Designing a minibinder against a mannose-6-phosphate isomerase type II C-terminal domain protein

The target was a Comamonadaceae protein containing a mannose-6-phosphate isomerase type II C-terminal domain. Its binding site consisted mainly of two beta strands and the loops around them.

Target sequence: MRPTSIGLNPTHHAEVLVFSRHFYRIQHSSSKMTPQSTTQQRTETVERIMRPWGWYETVSEVTGNKIKRIQVAPGQQLSLQKHSQRAEHWIVTKGTARITLGDKEFDLTPGQHCDIAMGQVHRLANQSDETVEIVEVQFGSYLGEDDIVRLEDNYGRV

Starting 70-residue binder: QYELTEEQADELEAAIIKYLRERPSDEDSFSVTIRRYELGDGEYEYYYKFRIKNDEALEWFLKMIEKILQ

Predicted starting complex, target first:
Amino acid sequence: MRPTSIGLNPTHHAEVLVFSRHFYRIQHSSSKMTPQSTTQQRTETVERIMRPWGWYETVSEVTGNKIKRIQVAPGQQLSLQKHSQRAEHWIVTKGTARITLGDKEFDLTPGQHCDIAMGQVHRLANQSDETVEIVEVQFGSYLGEDDIVRLEDNYGRV
Amino acid sequence: QYELTEEQADELEAAIIKYLRERPSDEDSFSVTIRRYELGDGEYEYYYKFRIKNDEALEWFLKMIEKILQ
């Protein structure tokens, strides 16, 4: 069943509905051929924000922490930045991430991680020809997206 | 209104990222809401609702998606 499309344009934006069907394995304790008469429809919703370097999604946000997925396209990078009211932990889940942390640069691969202290200068970069993805956990008293100082940016946002 | 394969959806996202890279003034022109519906029997449908905030980006988007479809 498709969700209702909302194609209204009162505030200078358009909505375009696209769908894609995927097959993938769902591991149950039993066969999954057809959970016949009791098929239940489950929905998951996430908002993906597109950026010149890739995208991010906010997976969870509660008081005191926020969890994001961040994907960086080949050859792209985020701004060199810092935050005054939060710390972050980055876990690489795909590809080889080039990390700037203070005056150091190093690579992390899937399963590896690093801590970013409050106020610490940092950057996530992808110097490979493959996609890079991390999970970012934010901790702090204020997790608003406006708590950012960009020091260098390849896309003219400073 | 558009039906894409997974590969075509990936191609569309890559194109959007490239578009934004080439047009910094349009930085916040695209967002997408993704909903996943379980159909049963191991199938899922993904619905992408793209929000496009200016007419130039919308015109480009519609041409790009038609090109991806063929």
């Amino acid at each position: 069943m498709r969700p209702t499309s909302i194609g209204l344009n009162p505030t200078h934006h358009a909505e375009v509905l696209v769908f894609s069907r995927h097959f993938y394995r769902i591991q149950h304790s039993s066969s999954k051929m057809t959970p016949q008469s009791t098929t239940q429809q489950r929905t998951e919703t996430v908002e993906r924000i597109m950026r010149p370097w890739g995208w991010y999604e906010t997976v969870s946000e509660v008081t005191g922490n926020k969890i994001k997925r961040i994907q960086v396209a080949p050859g792209q990078q985020l701004s060199l930045q810092k935050h005054s009211q939060r710390a972050e932990h980055w876990i690489v889940t795909k590809g080889t991430a080039r990390i700037t942390l203070g005056d150091k640069e190093f690579d992390l691969t899937p399963g590896q991680h690093c801590d970013i202290a409050m106020g610490q200068v940092h950057r996530l970069a992808n110097q490979s020809d493959e996609t890079v993805e991390i999970v970012e956990v934010q901790f702090g008293s204020y997790l608003g997206e406006d708590d950012i100082v960009r020091l260098e940016d390849n896309y003219g946002r400073v | 209104q558009y039906e894409l394969t997974e590969e075509q959806a990936d191609e569309l996202e890559a194109a959007i990222i490239k578009y934004l890279r080439e047009r910094p003034s349009d930085e916040d022109s695209f967002s997408v809401t993704i909903r996943r519906y379980e159909l049963g029997d191991g199938e899922y449908e993904y619905y992408y609702k793209f929000r496009i905030k200016n007419d130039e980006a919308l015109e480009w988007f519609l041409k790009m998606i038609e090109k991806i479809l063929q």

All structures and effects on binding were computed, and none was measured in an experiment.

In the starting model, binder strands 1 and 3 paired with the target stretch from Ala14 to His22, and binder strand 2 ran along target Arg42 to Arg48. The binder's first helix lay over target Met50 and the following loop. Each variant made several replacements in the working design, meaning the best binder so far.

1. I17L+R21D+R36M gave a large predicted loss and was dropped. In the starting binder, Ile17 rested on target Met50, Arg21 hydrogen-bonded to target Gln76, and Arg36 formed a salt bridge with target Glu44. Removing both arginines may have cost those polar links, but the variant could not be placed reliably on the target.

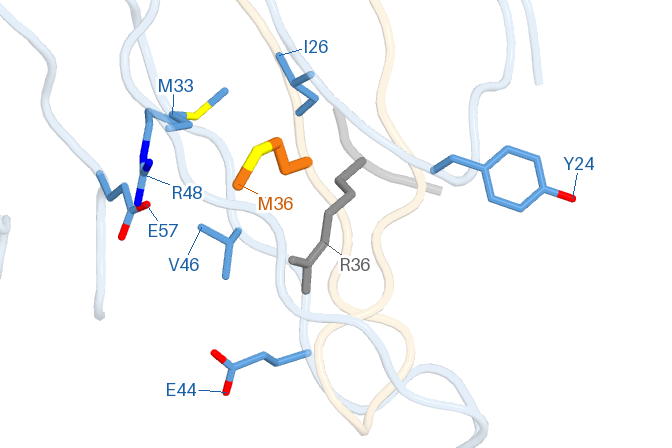
R36M, with the old side chain in gray, the new one in orange, and target residues including Glu44, Val46 and Arg48 in blue. Throughout, dashed lines are the polar contacts of just the one model drawn; the description keeps to bonds found in a majority of the models.

2. Y37M+E38P scored above the start and became the working design. Both new strand 2 residues only grazed the target around Gln41, and proline, which has no amide hydrogen, gave up a backbone hydrogen bond to target Arg42. Binder Glu6 gained a hydrogen bond to target His22, but the local contacts did not explain the gain.

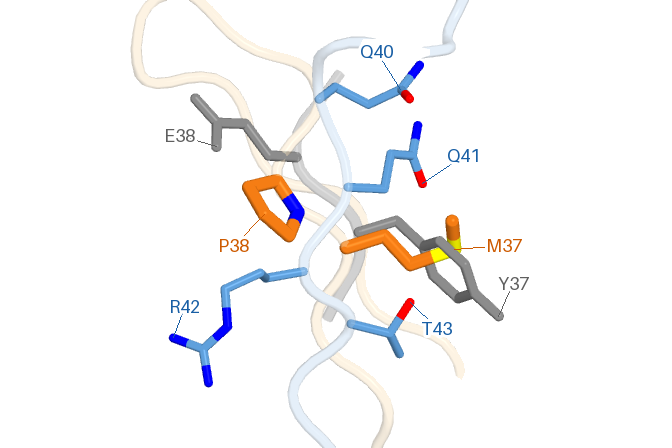
Y37M+E38P beside target Gln41, Arg42 and Thr43, with the old binder laid onto the new pose.

3. With E13Y+K53H+L62M, predicted affinity decreased, and the working design stayed. In helix 1, Tyr13 turned a salt bridge with target Arg48 into a hydrogen bond, while the other replacements changed little. Hydrogen bonds to target His22 and Pro52 also vanished, so the missing charge was only one possible cause.

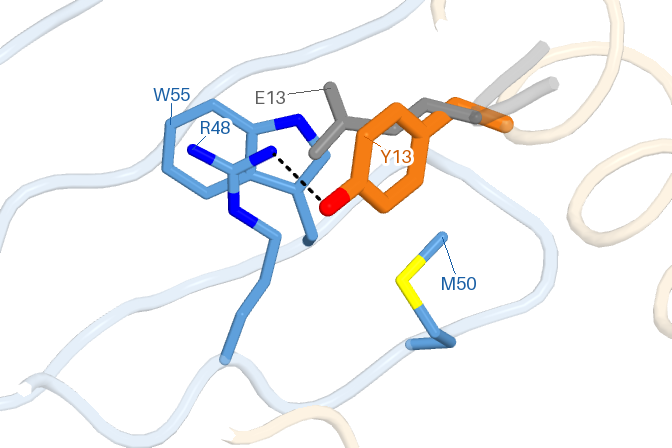
E13Y beside target Arg48, Met50 and Trp55.

4. R35T+Y46A+Y47L brought a predicted gain and was carried forward. Threonine, which suits beta strands, exchanged the arginine's packing against target Thr43 for a hydrogen bond to target Thr45. In strand 3, Leu47 reached target Leu17 as well as Phe19, a good hydrophobic match. Binder Ala46 lost contact with target His22, which binder Tyr44 picked up.

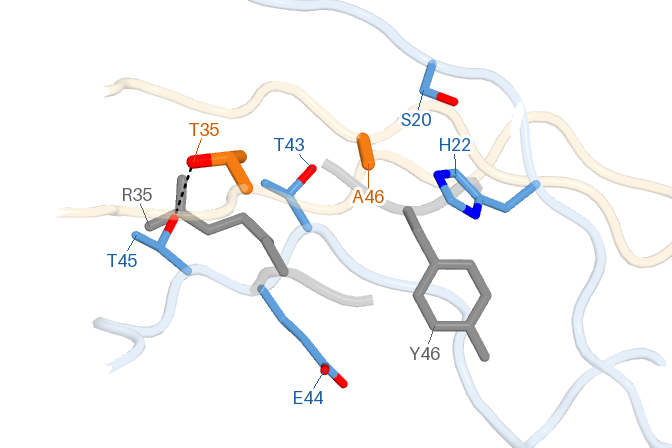
R35T+Y46A with target Ser20, His22, Thr43 and Thr45.

5. Q1V+R21S+T35N underperformed the working design in silico and was set aside. Binder Val1 added contact with target Phe19, and binder Asn35 still bonded to target Thr45. The likelier cost lay in helix 1, where the short Ser21 lost the arginine's hydrogen bonds to target Pro52 and Gln76 and its contact with Tyr155.

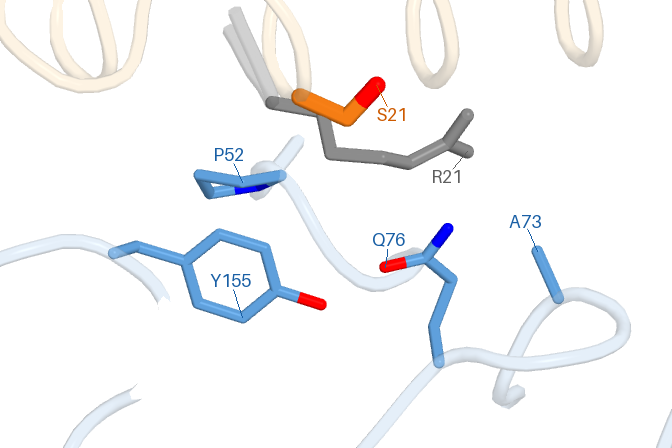
R21S near target Pro52, Gln76 and Tyr155.

6. P38E+A46S+L47Y scored below the working design and was not kept. Binder Glu38 regained the backbone bond to target Arg42 but lost proline's packing there, while binder positions 46 and 47 kept their partners. Contacts with target Ser20 and Arg21 disappeared elsewhere, perhaps outweighing the restored bond.

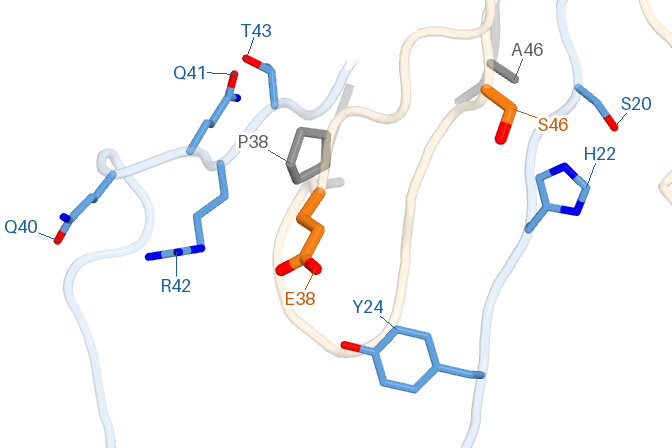
P38E+A46S with target Ser20, His22, Gln41 and Arg42.

7. Predicted affinity decreased sharply with L20Y+R36T+Y44Q, which was discarded. Binder Leu20 had nestled against target Met50 to Pro52, binder Arg36 had paired with target Glu57, and binder Tyr44 had covered target His22 to Tyr24. With several patches altered and no dependable model of the complex, the cause remained open.

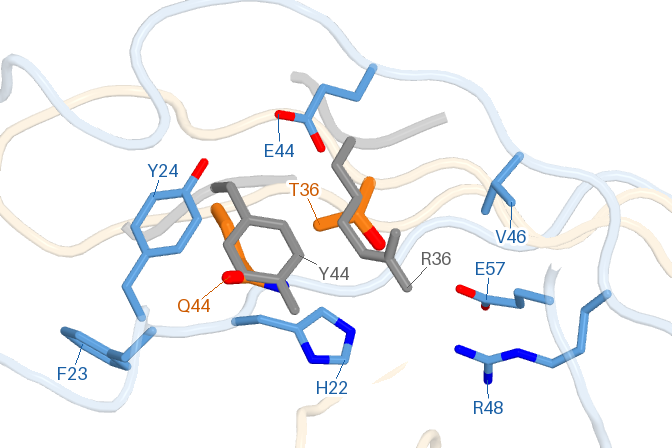
R36T+Y44Q near target His22, Tyr24, Glu44 and Glu57, with the variant laid onto the earlier design's pose.

8. E6Q+E13Q+Y48N outperformed the working design in silico and took its place. In helix 1, Gln6 bonded to the backbone of target Arg21 and Phe23, and Gln13 traded its salt bridge for hydrogen bonds to target Arg48 and Trp55. In strand 3, Asn48 added bonds to target Ser20 and the Val18 backbone. Amides both donate and accept hydrogen bonds, which plausibly suited these spots, though none could be credited alone.

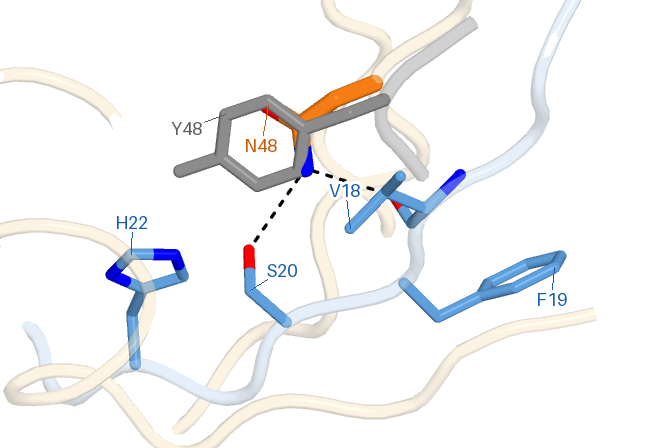
Y48N beside target Val18, Phe19 and Ser20.

9. Q13M+I34W+K53F scored far below the working design and was dropped. Binder Met13 touched target Met50 but could not reproduce glutamine's bonds to Arg48 and Trp55. In strand 2, the bulky Trp34 leaned on target Val46 instead of Arg48, while binder Phe53 stayed against target His13. A looser hold on target Arg48 was a possible explanation.

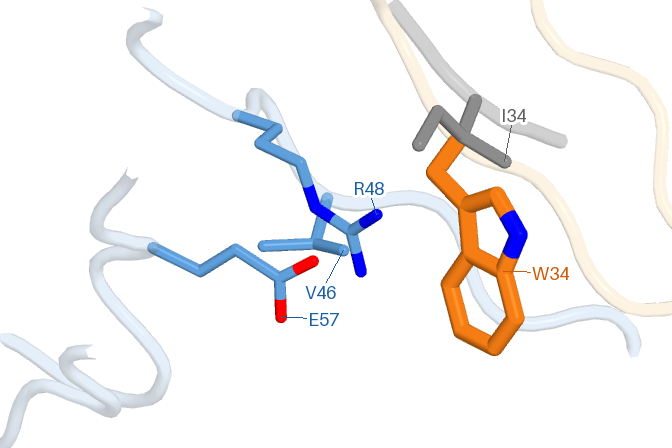
I34W among target Val46, Arg48 and Glu57.

10. Q6E+A46S+N48Y produced a predicted loss, leaving the working design unchanged. Binder Tyr48 kept its strand pairing but lacked asparagine's extra hydrogen bonds, and binder Glu6 bonded to target Ser20 instead of Arg21 and Phe23. This suggested that at least one of the two amides had been useful, although A46S clouded the comparison.

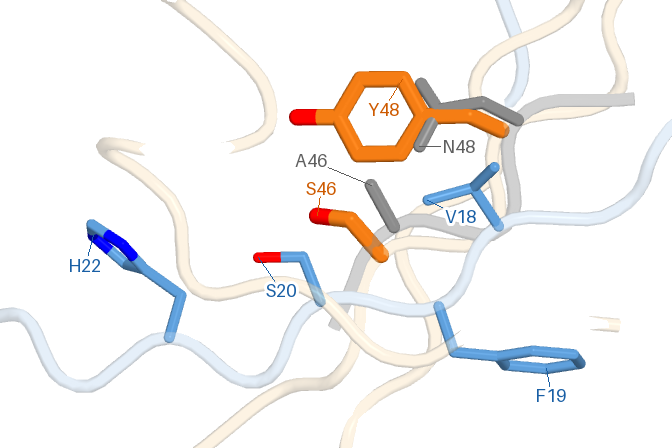
A46S+N48Y with target Val18, Ser20 and His22.

11. E27Y+V32N+F61I underperformed by a wide margin in silico and was rejected. Binder loop residue Glu27 had formed a salt bridge with target Arg51, binder Val32 had lain against target Arg48, and Phe61 in helix 2 had covered target Val16. Asparagine favors strands less than valine does, but no trustworthy pose emerged to test that explanation.

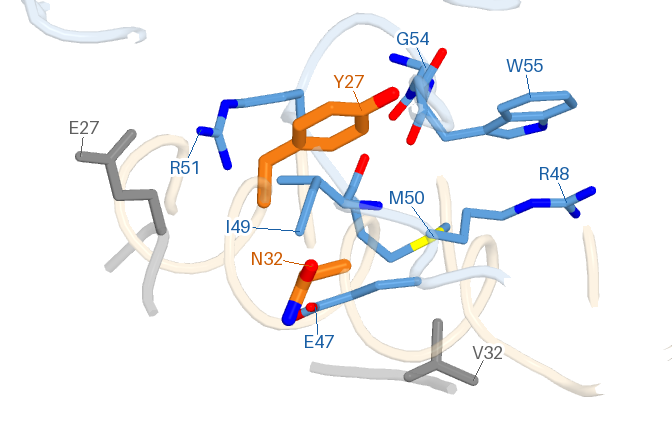
E27Y+V32N near target Arg48, Met50 and Arg51, with the variant laid onto the earlier design's pose.

12. A large predicted loss followed I34Y+T35D, so neither replacement was kept. Both strand 2 positions retained their partners, yet binder Ile17 lost contact with target Met50 and Pro52. The larger ring may have disturbed the seating of helix 1, or aspartate may have weakened the strand.

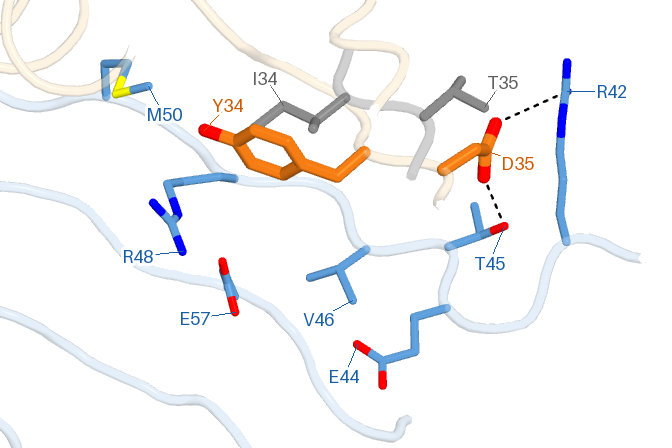
I34Y+T35D along target Thr45, Val46 and Arg48.

13. E3Y+A46S+K49R scored about level with the working design, which stayed. Tyr3 in strand 1 lay more fully on target Phe19, and Arg49 in strand 3 added a salt bridge to target Glu15. Lost hydrogen bonds to the backbone of target Arg21 and Pro52 may have offset these additions.

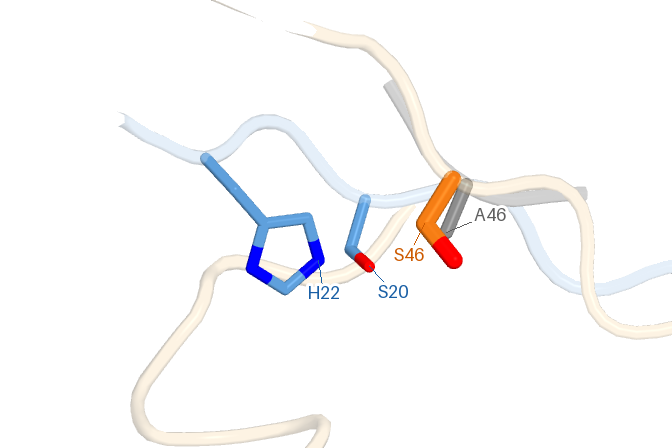
A46S beside target Ser20 and His22.

14. A9V+Y44E left predicted affinity essentially unchanged and was not adopted. Val9 in helix 1 only brushed the target, as alanine had. Binder Glu44 preserved the tyrosine's contacts with target His22 and Tyr24 and added a hydrogen bond to the histidine, suggesting that a ring was not essential there.

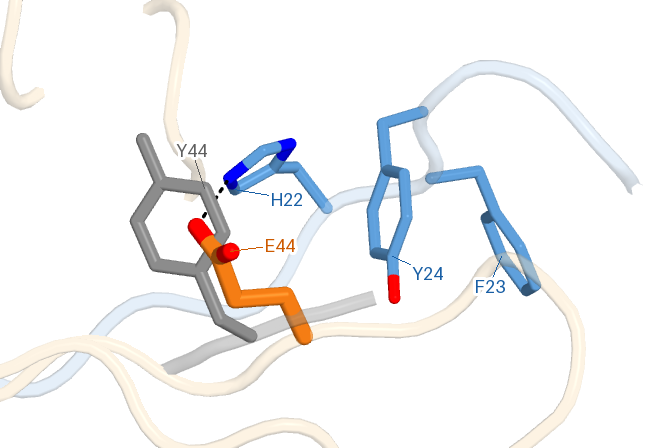
Y44E with target His22, Phe23 and Tyr24.

15. With E3D+L20W+E45K, predicted affinity decreased steeply, and the variant was discarded. The replaced positions kept their partners, but binder Ile17 and Arg21 each lost a contact with target Pro52. Tryptophan may have been too large to let helix 1 settle, although the charge reversal at binder position 45 could also have mattered.

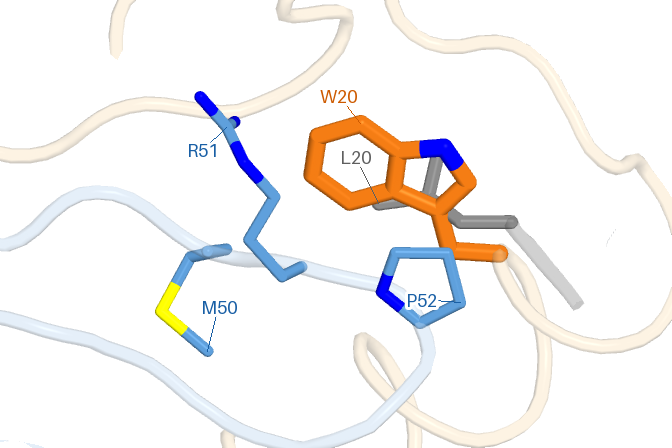
L20W against target Met50, Arg51 and Pro52.

16. Q1M+A9V+E27Y yielded a predicted gain and became the working design. Binder Met1 exchanged a backbone bond for hydrophobic contact with target Leu17 and Phe19, while binder Val9 remained peripheral. Binder Tyr27 gave up a salt bridge to lie against target Arg51, Pro52 and Arg157, whose flat surfaces can suit an aromatic ring. E27Y had also appeared in variant 11, so that loss probably involved its companions.

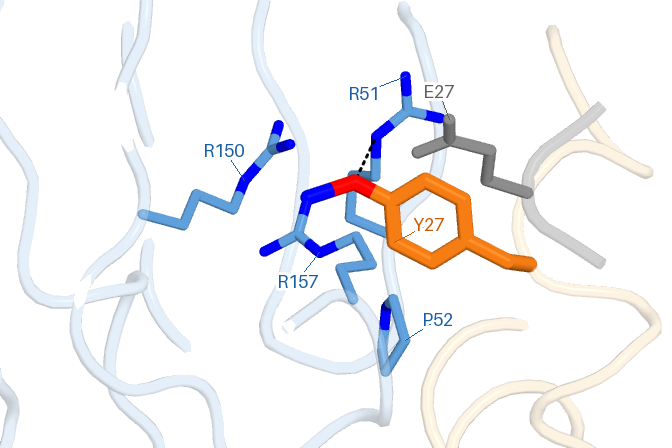
E27Y among target Arg51, Pro52 and Arg157.

17. E3G+F30L scored far below the working design and was dropped. Gly3 in strand 1 lost most of the contact with target Phe19, and glycine's flexibility may have loosened the strand. Leu30 in strand 2 scarcely reached target Met50, where phenylalanine had supplied both packing and a backbone hydrogen bond.

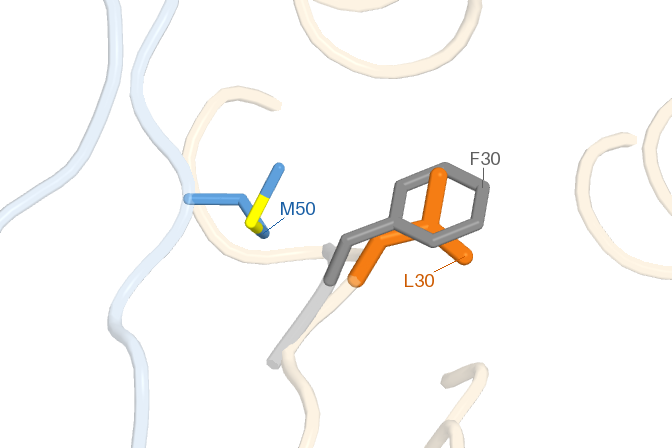
F30L beside target Met50.

The best design overall was variant 16, which scored far above the start and combined the replacements from variants 2, 4, 8 and 16.

Final binder: MYELTQEQVDELQAAIIKYLRERPSDYDSFSVTITRMPLGDGEYEALNKFRIKNDEALEWFLKMIEKILQ

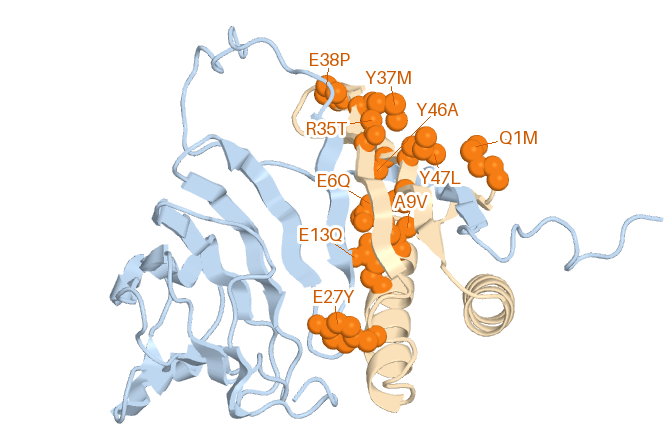
The final complex, with the target in pale blue, the binder in pale orange, and side chains that differ from the start as orange spheres.

The predictions favored a binder that paired its backbone with both target strands and covered their hydrophobic side chains. Binder Ile16, Ile17, Leu20 and Phe30 surrounded target Met50, while binder Met1, Leu4, Leu47, Phe50 and Phe61 covered target Val16 to Phe19. Around these patches, the favored binder had neutral hydrogen-bonding side chains at positions 6, 13, 35 and 48, proline at 38, a long arginine at 21 reaching target Pro52 and Gln76, and an aromatic ring at 27.

The predictions disfavored variants with large aromatics at binder positions 20 or 34, short side chains at 21, asparagine or aspartate at 35, or glycine at 3 together with leucine at 30. Because replacements always came in groups, each of these preferences remained an inference.